# Antibody mutations against an Actinomycetes acyl carrier protein

Target, an acyl carrier protein from Actinomycetes: MTALVLQRLTELMVQCGDRDPAVDVALDDSIGDLSFEELGFDSLSLFNMCLQIENTYPVRLALDDVLAAETPNGLIDLVNENLSRSA

Starting antibody Fv, numbered sequentially along each chain: VH: EVQLVESGGGLVQPGGSLRLSCAASGFDFDDYYMHWVRQAPGKGLEWVASIRSGNGFTYYADSVKGRFTISADTSKNTAYLQMNSLRAEDTAVYYCAREKGIGYMGYALDYWGQGTLVTVSS VL: DIQMTQSPSSLSASVGDRVTITCRASQSISSALAWYQQKPGKAPKLLIYSSSNLQSGVPSRFSGSRSGTDFTLTISSLQPEDFATYYCQQEYSFLYTFGEGTKVEIK

Modelled complex:
């Protein structure tokens, strides 16, 4: 099972399409430690992102765990920890 | 309205096989994990297996791994549980249940069928 | 394996009483815990998901809470229709596990 990396997560974040359009931060490999709120994602957009992750990876993400991650790098760590347990 | 209807239960000898069906309606079958949960007479609930037909992922309880196979036919909105090498301890009512899906922020089992009885006895 | 230890195994209470049922997880499961009600001869019914969220159509006298790995189902004012067996279930792992159940009897 291939681990989640920031480039792949950034692609999913673009695909969600629910991002606050007023936020002028490019979704590239420099955003890993910015909060999802700073990046323009609200609870609904985070939920859609989690569902896309779960469609691709055999992981189980509770929204509380996702919110506690706060950042793309935090979410990557959460997902990869769950992947190592799901095998 | 969401409906789940189990069928295929019955009496079978130890070592035998049986296939359970769960016919689903009222929701987009591909978007949900479907589960089998069993309850031995007078006992509590025991999770057995799950599948999501949309991504093909399956999971099994250790007690049934290697003996039971969960599958789904999306064109019929139906999940199946193939039970092989049956043992007396597999005797139970088998429930089909749906995992909460998109939009509900959880993984609990929100709809259940009425169950089908499997009896494994000589 | 995530084990769910549920207590008490049974209790008796009067209509109007506040009833509390607990479950303890053998490891951290975040808030990923559900509560079910089951009446004799019937399938379980979801009451609470994600430890504290009330399922649609469930009366507001039911509530759930979490403190670490300890989870509580509370019925604030017991009604005659609440006679049932209650199960907790962790929804953290794909390998779901249930508590052993708590039978609530109306005195």
């Amino acid at each position: 099972m291939t681990a989640l990396v920031l480039q792949r997560l950034t692609e999913l974040m673009v695909q969600c399409g629910d991002r606050d359009p007023a936020v002028d931060v490019a979704l590239d490999d420099s955003i890993g430690d910015l909060s999802f709120e700073e990046l323009g994602f609200d609870s609904l957009s985070l939920f859609n992102m989690c569902l896309q992750i779960e469609n691709t990876y055999p992981v189980r993400l509770a929204l509380d765990d996702v919110l506690a991650a706060e950042t793309p790098n935090g979410l990557i760590d959460l997902v990869n920890e769950n992947l190592s347990r799901s095998a | 309205e969401v409906q789940l209807v189990e069928s295929g239960g019955g009496l079978v000898q130890p070592g035998g096989s049986l296939r359970l069906s769960c016919a689903a309606s009222g929701f987009d079958f591909d978007d949900y994990y479907m589960h089998w949960v069993r309850q031995a007479p007078g006992k509590g609930l025991e999770w057995v297996a799950s599948i999501r037909s949309g991504n093909g992922f399956t999971y099994y309880a250790d007690s049934v791994k290697g003996r039971f196979t969960i599958s789904a036919d999306t064109s019929k909105n139906t999940a199946y549980l193939q039970m092989n090498s049956l043992r007396a301890e597999d005797t139970a009512v088998y429930y089909c249940a749906r995992e909460k899906g998109i939009g509900y922020m959880g993984y609990a089992l929100d709809y259940w069928g009425q169950g089908t009885l499997v009896t494994v006895s000589s | 394996d995530i084990q769910m230890t549920q207590s008490p195994s049974s209790l008796s209470a009067s209509v109007g009483d506040r009833v509390t049922i607990t479950c303890r997880a053998s490891q951290s499961i975040s808030s990923a815990l559900a509560w079910y009600q089951q009446k004799p001869g019937k399938a379980p019914k979801l009451l609470i998901y994600s430890s504290s969220n009330l399922q649609s159509g469930v009366p507001s006298r039911f509530s759930g809470s979490r403190s670490g790995t300890d989870f509580t189902l509370t019925i604030s004012s017991l009604q005659p229709e609440d006679f049932a067996t209650y199960y907790c279930q962790q929804e953290y792992s794909f390998l779901y596990t249930f508590g052993e159940g708590t039978k609530v009897e109306i005195k």

All structures and binding effects described here come from computation, not experiment.

## CDR-H2 and the light-chain loops

Problem: What do heavy-chain F57A and light-chain Y92F do to the starting design?

Solution: Together they are predicted to destabilize the complex. Heavy-chain Phe57, in CDR-H2, rests against target Thr56, Tyr57 and Pro58, a surface alanine is probably too small to cover. Light-chain Tyr92, in CDR-L3, only grazes the target. The mutant has no reliable pose, so the starting design stays.

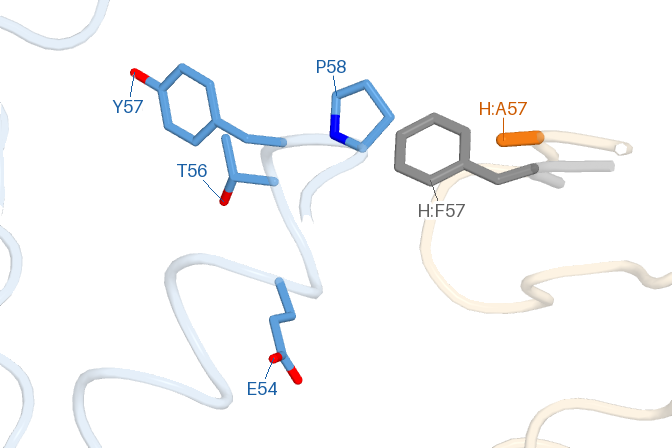
Heavy-chain F57A is overlaid on the earlier pose near target Thr56, Tyr57 and Pro58, with the old side chain gray, the new one orange and the target blue. In every panel, a dashed line is a polar contact in that particular model; the description keeps to bonds found in a majority of the models.

Problem: How does the starting design respond to heavy-chain R52V and Y59I?

Solution: Predicted affinity is lower. In CDR-H2, Arg52 hydrogen-bonds to target Asn55, while Tyr59 brushes target Pro58. Valine's side chain cannot make that bond, a plausible cost, though the mutant's placement is too uncertain to tell.

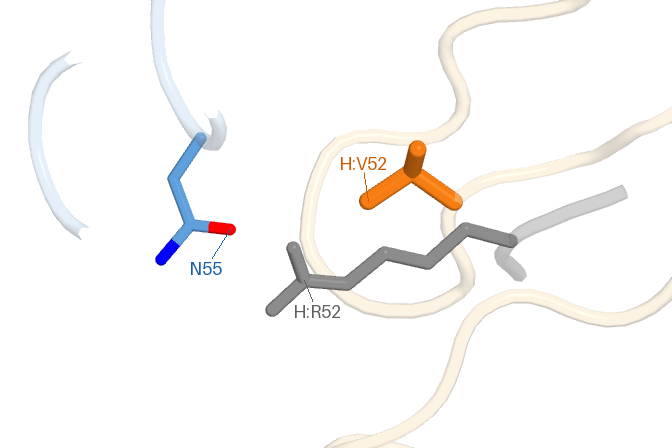
Heavy-chain R52V is shown with target Asn55.

Problem: What follows from light-chain N53S and F94H?

Solution: The pair is predicted to stabilize the complex. Light-chain Phe94, in CDR-L3, lies against target Pro58, Val59 and Arg60. Histidine still packs on the latter two and adds hydrogen bonds to the Val59 backbone and to Arg60, so a polar ring seems to suit this loop. Light-chain position 53, in CDR-L2, makes no lasting contact either way, but neither mutation is tested alone. Both are carried forward in what becomes the best design so far.

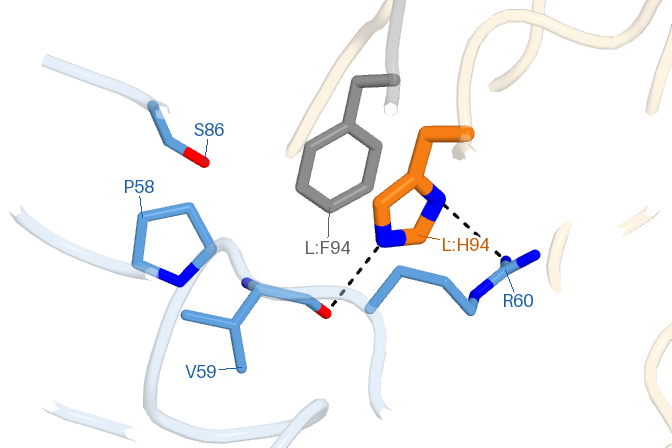
Light-chain F94H is shown with target Pro58, Val59 and Arg60.

## CDR-H3 and the flanking loops

Problem: How does the best design so far fare with heavy-chain G101L and M105T?

Solution: The predicted effect is negative. In CDR-H3, Gly101 has no steady partner, whereas Met105 packs against target Phe47 and Leu63. Short, polar threonine may suit that greasy surface poorly, and leucine may restrict the loop. No dependable pose emerges, and both mutations are dropped.

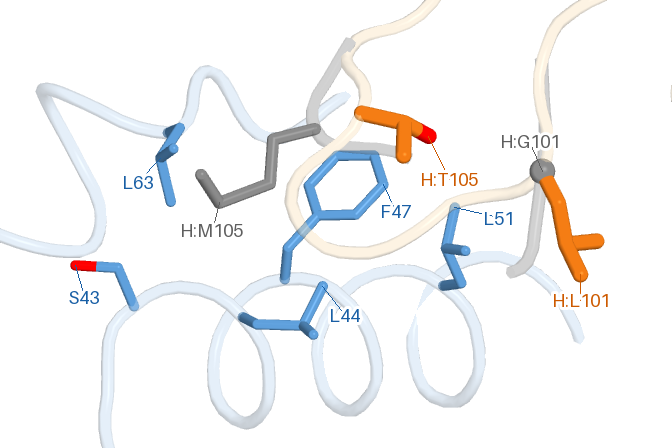
Heavy-chain M105T and G101L are overlaid on the earlier pose near target Phe47, Leu51 and Leu63.

Problem: What does heavy-chain Y104M do on its own?

Solution: Predicted affinity is higher. Tyr104, in CDR-H3, only skims target Phe47, but methionine settles against target Phe47, Cys50, Leu61, Leu63 and Val66. A flexible, nonpolar chain apparently fits this hydrophobic patch better than a rigid ring, even though neighboring heavy-chain Met105 gives up target Leu63. Y104M joins the best design so far.

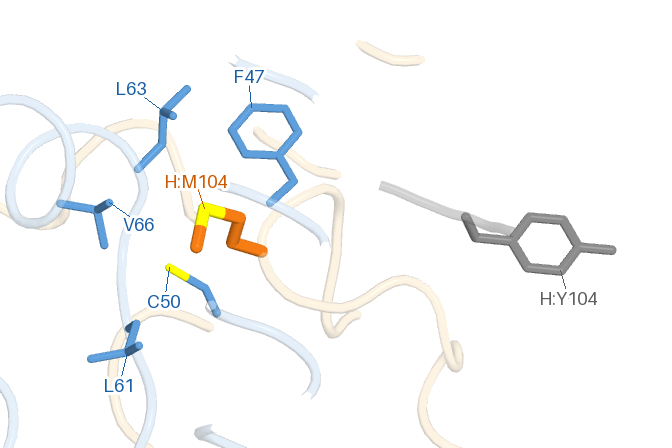
Heavy-chain Y104M is shown in the new pose with target Phe47, Cys50, Leu61, Leu63 and Val66.

Problem: What happens with heavy-chain Y59A and light-chain Y96I?

Solution: This mutant is predicted to be damaging. By now heavy-chain Tyr59 hydrogen-bonds to the backbone of target Pro58, and light-chain Tyr96, in CDR-L3, both bonds to and packs on target Arg60. Neither replacement holds a contact. The pose shifts, and heavy-chain Tyr107 loses its bond to target Glu54. New contacts elsewhere seem not to compensate, and the mutant is set aside.

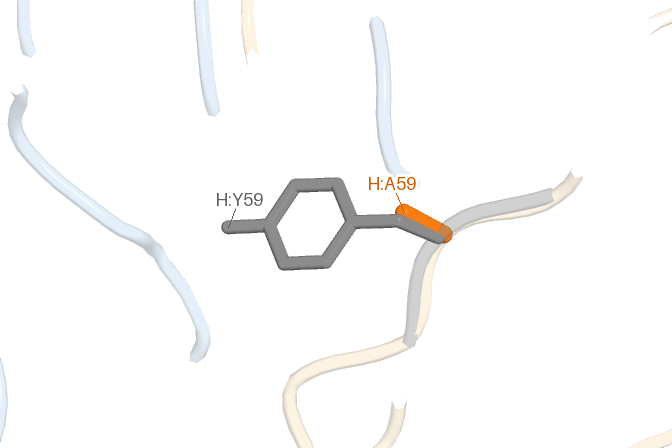
Heavy-chain Y59A is shown in the new pose, with no target residue close enough to draw.

Problem: How do heavy-chain M104P and light-chain Y92F affect the complex?

Solution: They are predicted to destabilize it severely. Proline lacks the reach of heavy-chain Met104 into the hydrophobic patch and constrains the backbone. Light-chain Tyr92 now packs on target Ala62 and Asp65 and hydrogen-bonds to the latter, which phenylalanine's side chain cannot do. Without a trustworthy pose, either explanation remains possible. Neither mutation is kept.

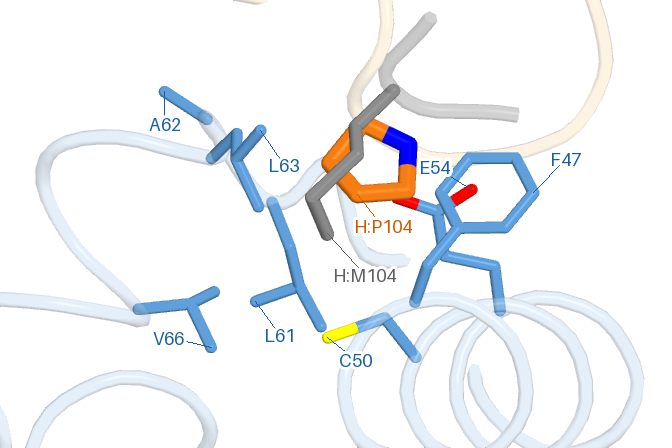
Heavy-chain M104P is shown with target Phe47, Cys50, Leu63 and Val66.

## Around target Arg60, Asp64 and Asp65

Problem: What is the effect of light-chain S93W and Y96F?

Solution: Predicted affinity falls. In CDR-L3, Ser93 hardly meets target Arg60, and tryptophan reaches instead to target Glu81, Asn82 and Arg85. Light-chain Phe96, lacking the hydroxyl, loses the bond to Arg60 and most of the packing. The bonds to Arg60 from light-chain His94 and the Glu91 backbone also disappear. The added packing probably cannot replace this polar network, and the best design so far stands.

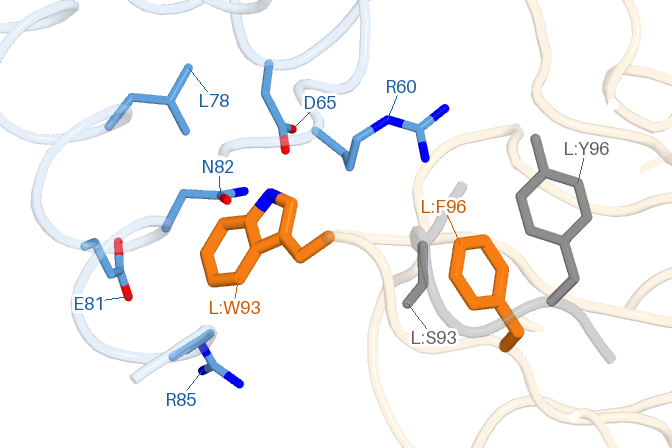
Light-chain S93W and Y96F are shown with target Arg60, Glu81, Asn82 and Arg85.

Problem: What comes of heavy-chain R52D with light-chain Y96R?

Solution: The predicted effect is negative. Heavy-chain Asp52 does not retain the bond to target Asn55, perhaps because it is too short. Light-chain Arg96 leaves target Arg60 and bonds to target Gln7 in a different pose. Repulsion between the two arginines could contribute. The pair is discarded.

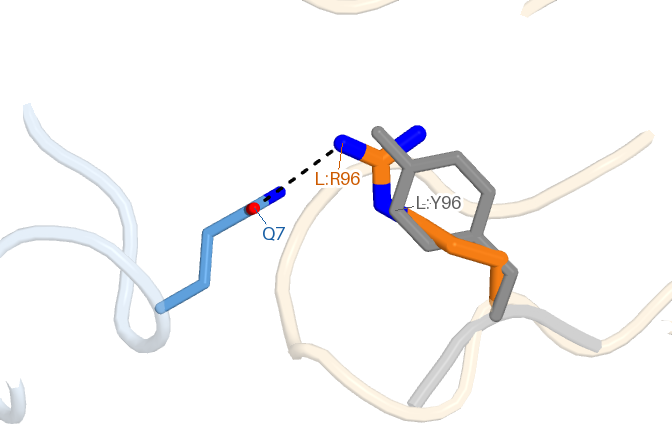
Light-chain Y96R is shown in the new pose with target Gln7.

Problem: Where do light-chain S30A and S93Y lead?

Solution: They are predicted to destabilize the complex. Ser30, in CDR-L1, hydrogen-bonds to both the side chain and backbone of target Asp64, whereas alanine merely brushes the area. Light-chain Tyr93 finds target Arg85, but the light-chain Glu91 backbone again loses target Arg60, suggesting that bulk at position 93 disturbs CDR-L3. Both serines stay.

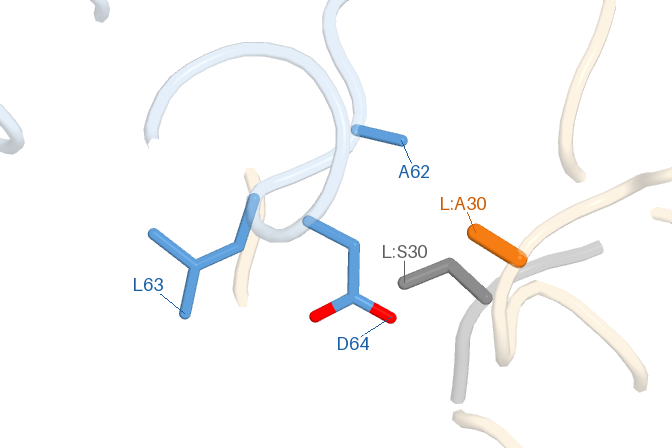
Light-chain S30A is shown with target Ala62, Leu63 and Asp64.

Problem: What do heavy-chain F57K and light-chain S93L do together?

Solution: Predicted affinity is much lower. Lysine puts a flexible, charged chain where the heavy-chain ring covers target Thr56, Tyr57 and Pro58. Leucine adds bulk at light-chain position 93, beside target Arg60. Either could be responsible, as the mutant cannot be placed with confidence. It is not carried forward.

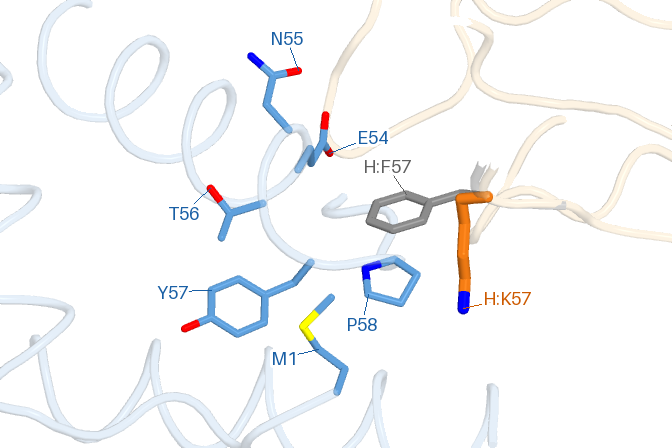
Heavy-chain F57K is overlaid on the earlier pose near target Thr56, Tyr57 and Pro58.

Problem: How does a mutant with light-chain S30H and Y92L compare?

Solution: It is predicted to be damaging. Light-chain His30 abandons target Asp64 for Ala62 and Asp65, taking over contacts that light-chain Tyr92 makes and Leu92 does not. Light-chain framework residue Arg66 also loses its salt bridge to Asp64. Engaging both aspartates appears preferable to engaging one, and the mutant is dropped.

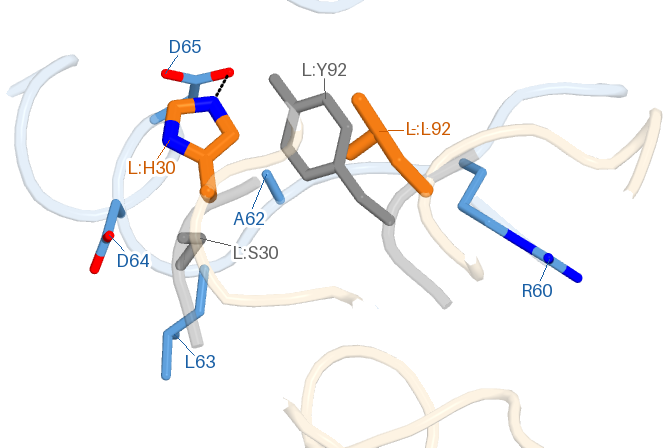
Light-chain S30H and Y92L are shown with target Ala62, Asp64 and Asp65.

## The heavy-chain loops and their light-chain neighbors

Problem: What does heavy-chain F57N do by itself?

Solution: It is predicted to destabilize the complex. Phenylalanine spans target Thr56, Tyr57 and Pro58, while asparagine keeps only a glancing contact with Pro58. This single mutation suggests that a broad, nonpolar surface matters here, consistent with the alanine and lysine mutants. Heavy-chain Phe57 stays.

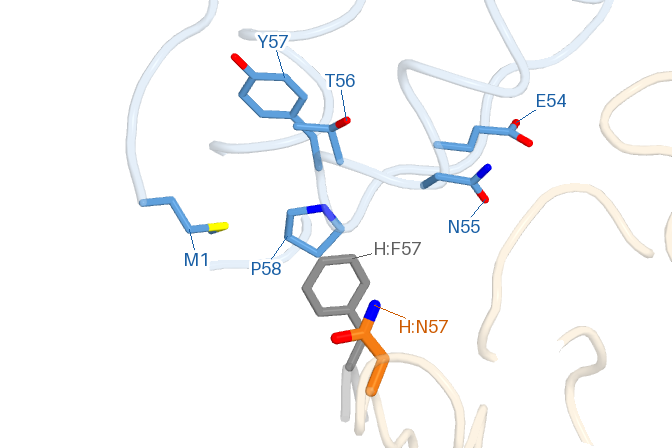
Heavy-chain F57N is shown with target Thr56, Tyr57 and Pro58.

Problem: What results from heavy-chain N55G and Y59L?

Solution: The predicted effect is strongly negative. Heavy-chain Asn55 only lightly touches the target's own Asn55, but glycine may loosen CDR-H2. Leucine cannot reproduce the side-chain bond from heavy-chain Tyr59 to the backbone of target Pro58. No convincing pose is available to check either idea, and both mutations are rejected.

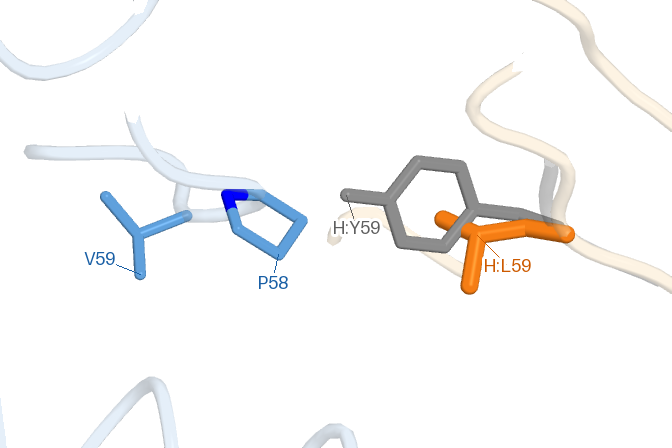
Heavy-chain Y59L is overlaid on the earlier pose near target Pro58 and Val59.

Problem: How do heavy-chain R52G and light-chain Y92W fare?

Solution: Predicted affinity is lower. Glycine forfeits the bond to target Asn55, and tryptophan leaves target Ala62 and Asp65 to lean on Arg85. The light-chain Ser93 backbone gains a bond to target Arg60, but light-chain Ser30 stops packing on target Asp64. The losses seem to outweigh the gains, so the best design so far is unchanged.

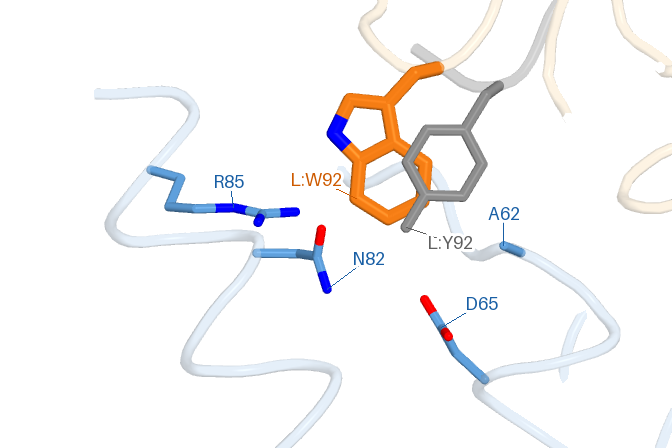
Light-chain Y92W is shown with target Ala62, Asp65 and Arg85.

Problem: What happens when heavy-chain G101L is paired with light-chain E91N?

Solution: The pair is predicted to be highly damaging. Local contacts do not explain this: heavy-chain position 101 still has no steady partner, and light-chain position 91 keeps its backbone bond to target Arg60. However, heavy-chain Tyr107 loses its packing on target Glu54 and its bond to the target Leu61 backbone. CDR-H3 may be distorted, or the lost negative charge near Arg60 may matter. Neither mutation is retained.

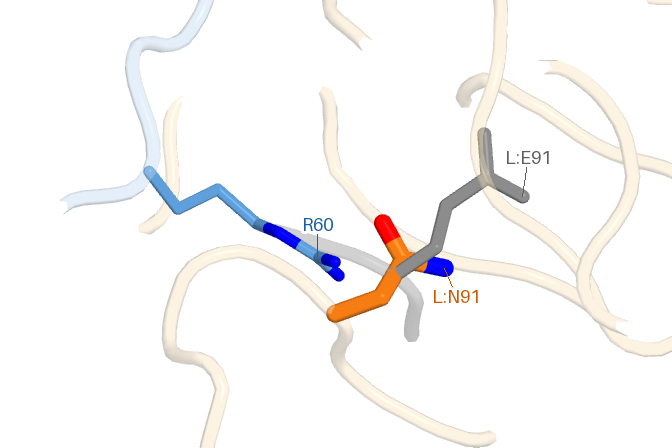
Light-chain E91N is shown with target Arg60.

Problem: What do heavy-chain R52K and light-chain A32S bring?

Solution: They are predicted to be advantageous. Lysine keeps the hydrogen bond to target Asn55, which fits a preference for a long, positively charged donor. Light-chain Ser32, in CDR-L1, just reaches target Ala62, where alanine has no steady contact. These small differences neither clearly explain the gain nor show which mutation supplies it. Both enter the best design so far.

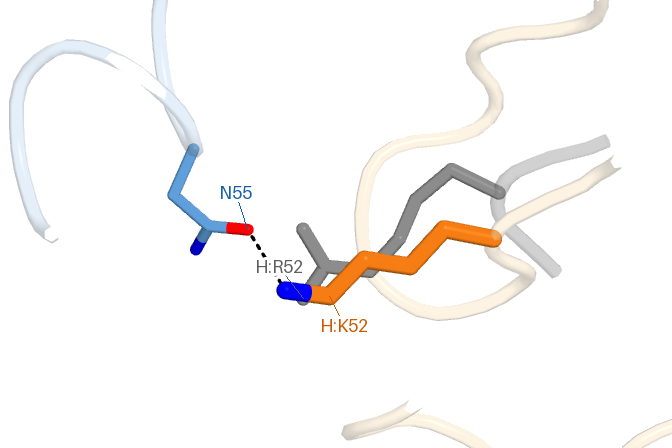
Heavy-chain R52K is shown with target Asn55.

Problem: What is the effect of heavy-chain M105L?

Solution: It is predicted to be tolerated, with essentially no change in affinity. Leucine packs against target Phe47 as methionine does, so either nonpolar side chain seems adequate. Heavy-chain Met105 is retained.

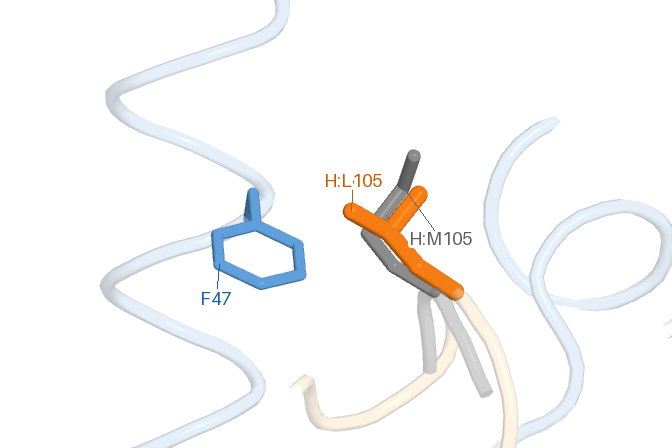
Heavy-chain M105L is shown with target Phe47.

## What this target wants from a binder

The best design overall carries heavy-chain R52K and Y104M with light-chain A32S, N53S and F94H. Its predicted affinity is much higher than that of the starting design, and its modelled interface is moderately confident.

Final sequence: VH: EVQLVESGGGLVQPGGSLRLSCAASGFDFDDYYMHWVRQAPGKGLEWVASIKSGNGFTYYADSVKGRFTISADTSKNTAYLQMNSLRAEDTAVYYCAREKGIGMMGYALDYWGQGTLVTVSS VL: DIQMTQSPSSLSASVGDRVTITCRASQSISSSLAWYQQKPGKAPKLLIYSSSSLQSGVPSRFSGSRSGTDFTLTISSLQPEDFATYYCQQEYSHLYTFGEGTKVEIK

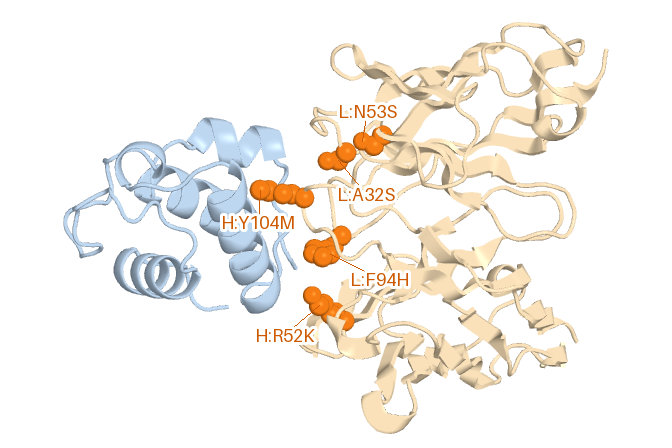
The final complex shows the target in pale blue and the binder in pale orange, with mutated side chains as orange spheres.

The predictions favor nonpolar packing in two places, the clearest evidence coming from single mutations. Flexible heavy-chain Met104 covers target Phe47, Cys50, Leu63 and Val66, with methionine or leucine beside it at position 105. The ring of heavy-chain Phe57 covers target Thr56, Tyr57 and Pro58.

They also favor a polar network around target Arg60: a salt bridge from heavy-chain Glu99 and hydrogen bonds from light-chain His94, Tyr96 and the Glu91 backbone. Heavy-chain Tyr107 adds bonds to target Glu54 and the Leu61 backbone. Target Asn55 appears to suit a long donor at heavy-chain position 52, while the target's Asp64 pairs with light-chain Ser30 and Arg66, and its Asp65 with light-chain Tyr92.

The predictions disfavor small or charged replacements for heavy-chain Phe57. With less certainty, because the mutations come in pairs, they also disfavor replacing heavy-chain Tyr59 or light-chain Ser30, Tyr92 or Tyr96, enlarging heavy-chain Gly101 or light-chain Ser93, and trading the central hydrogen bonds for packing near target Arg85.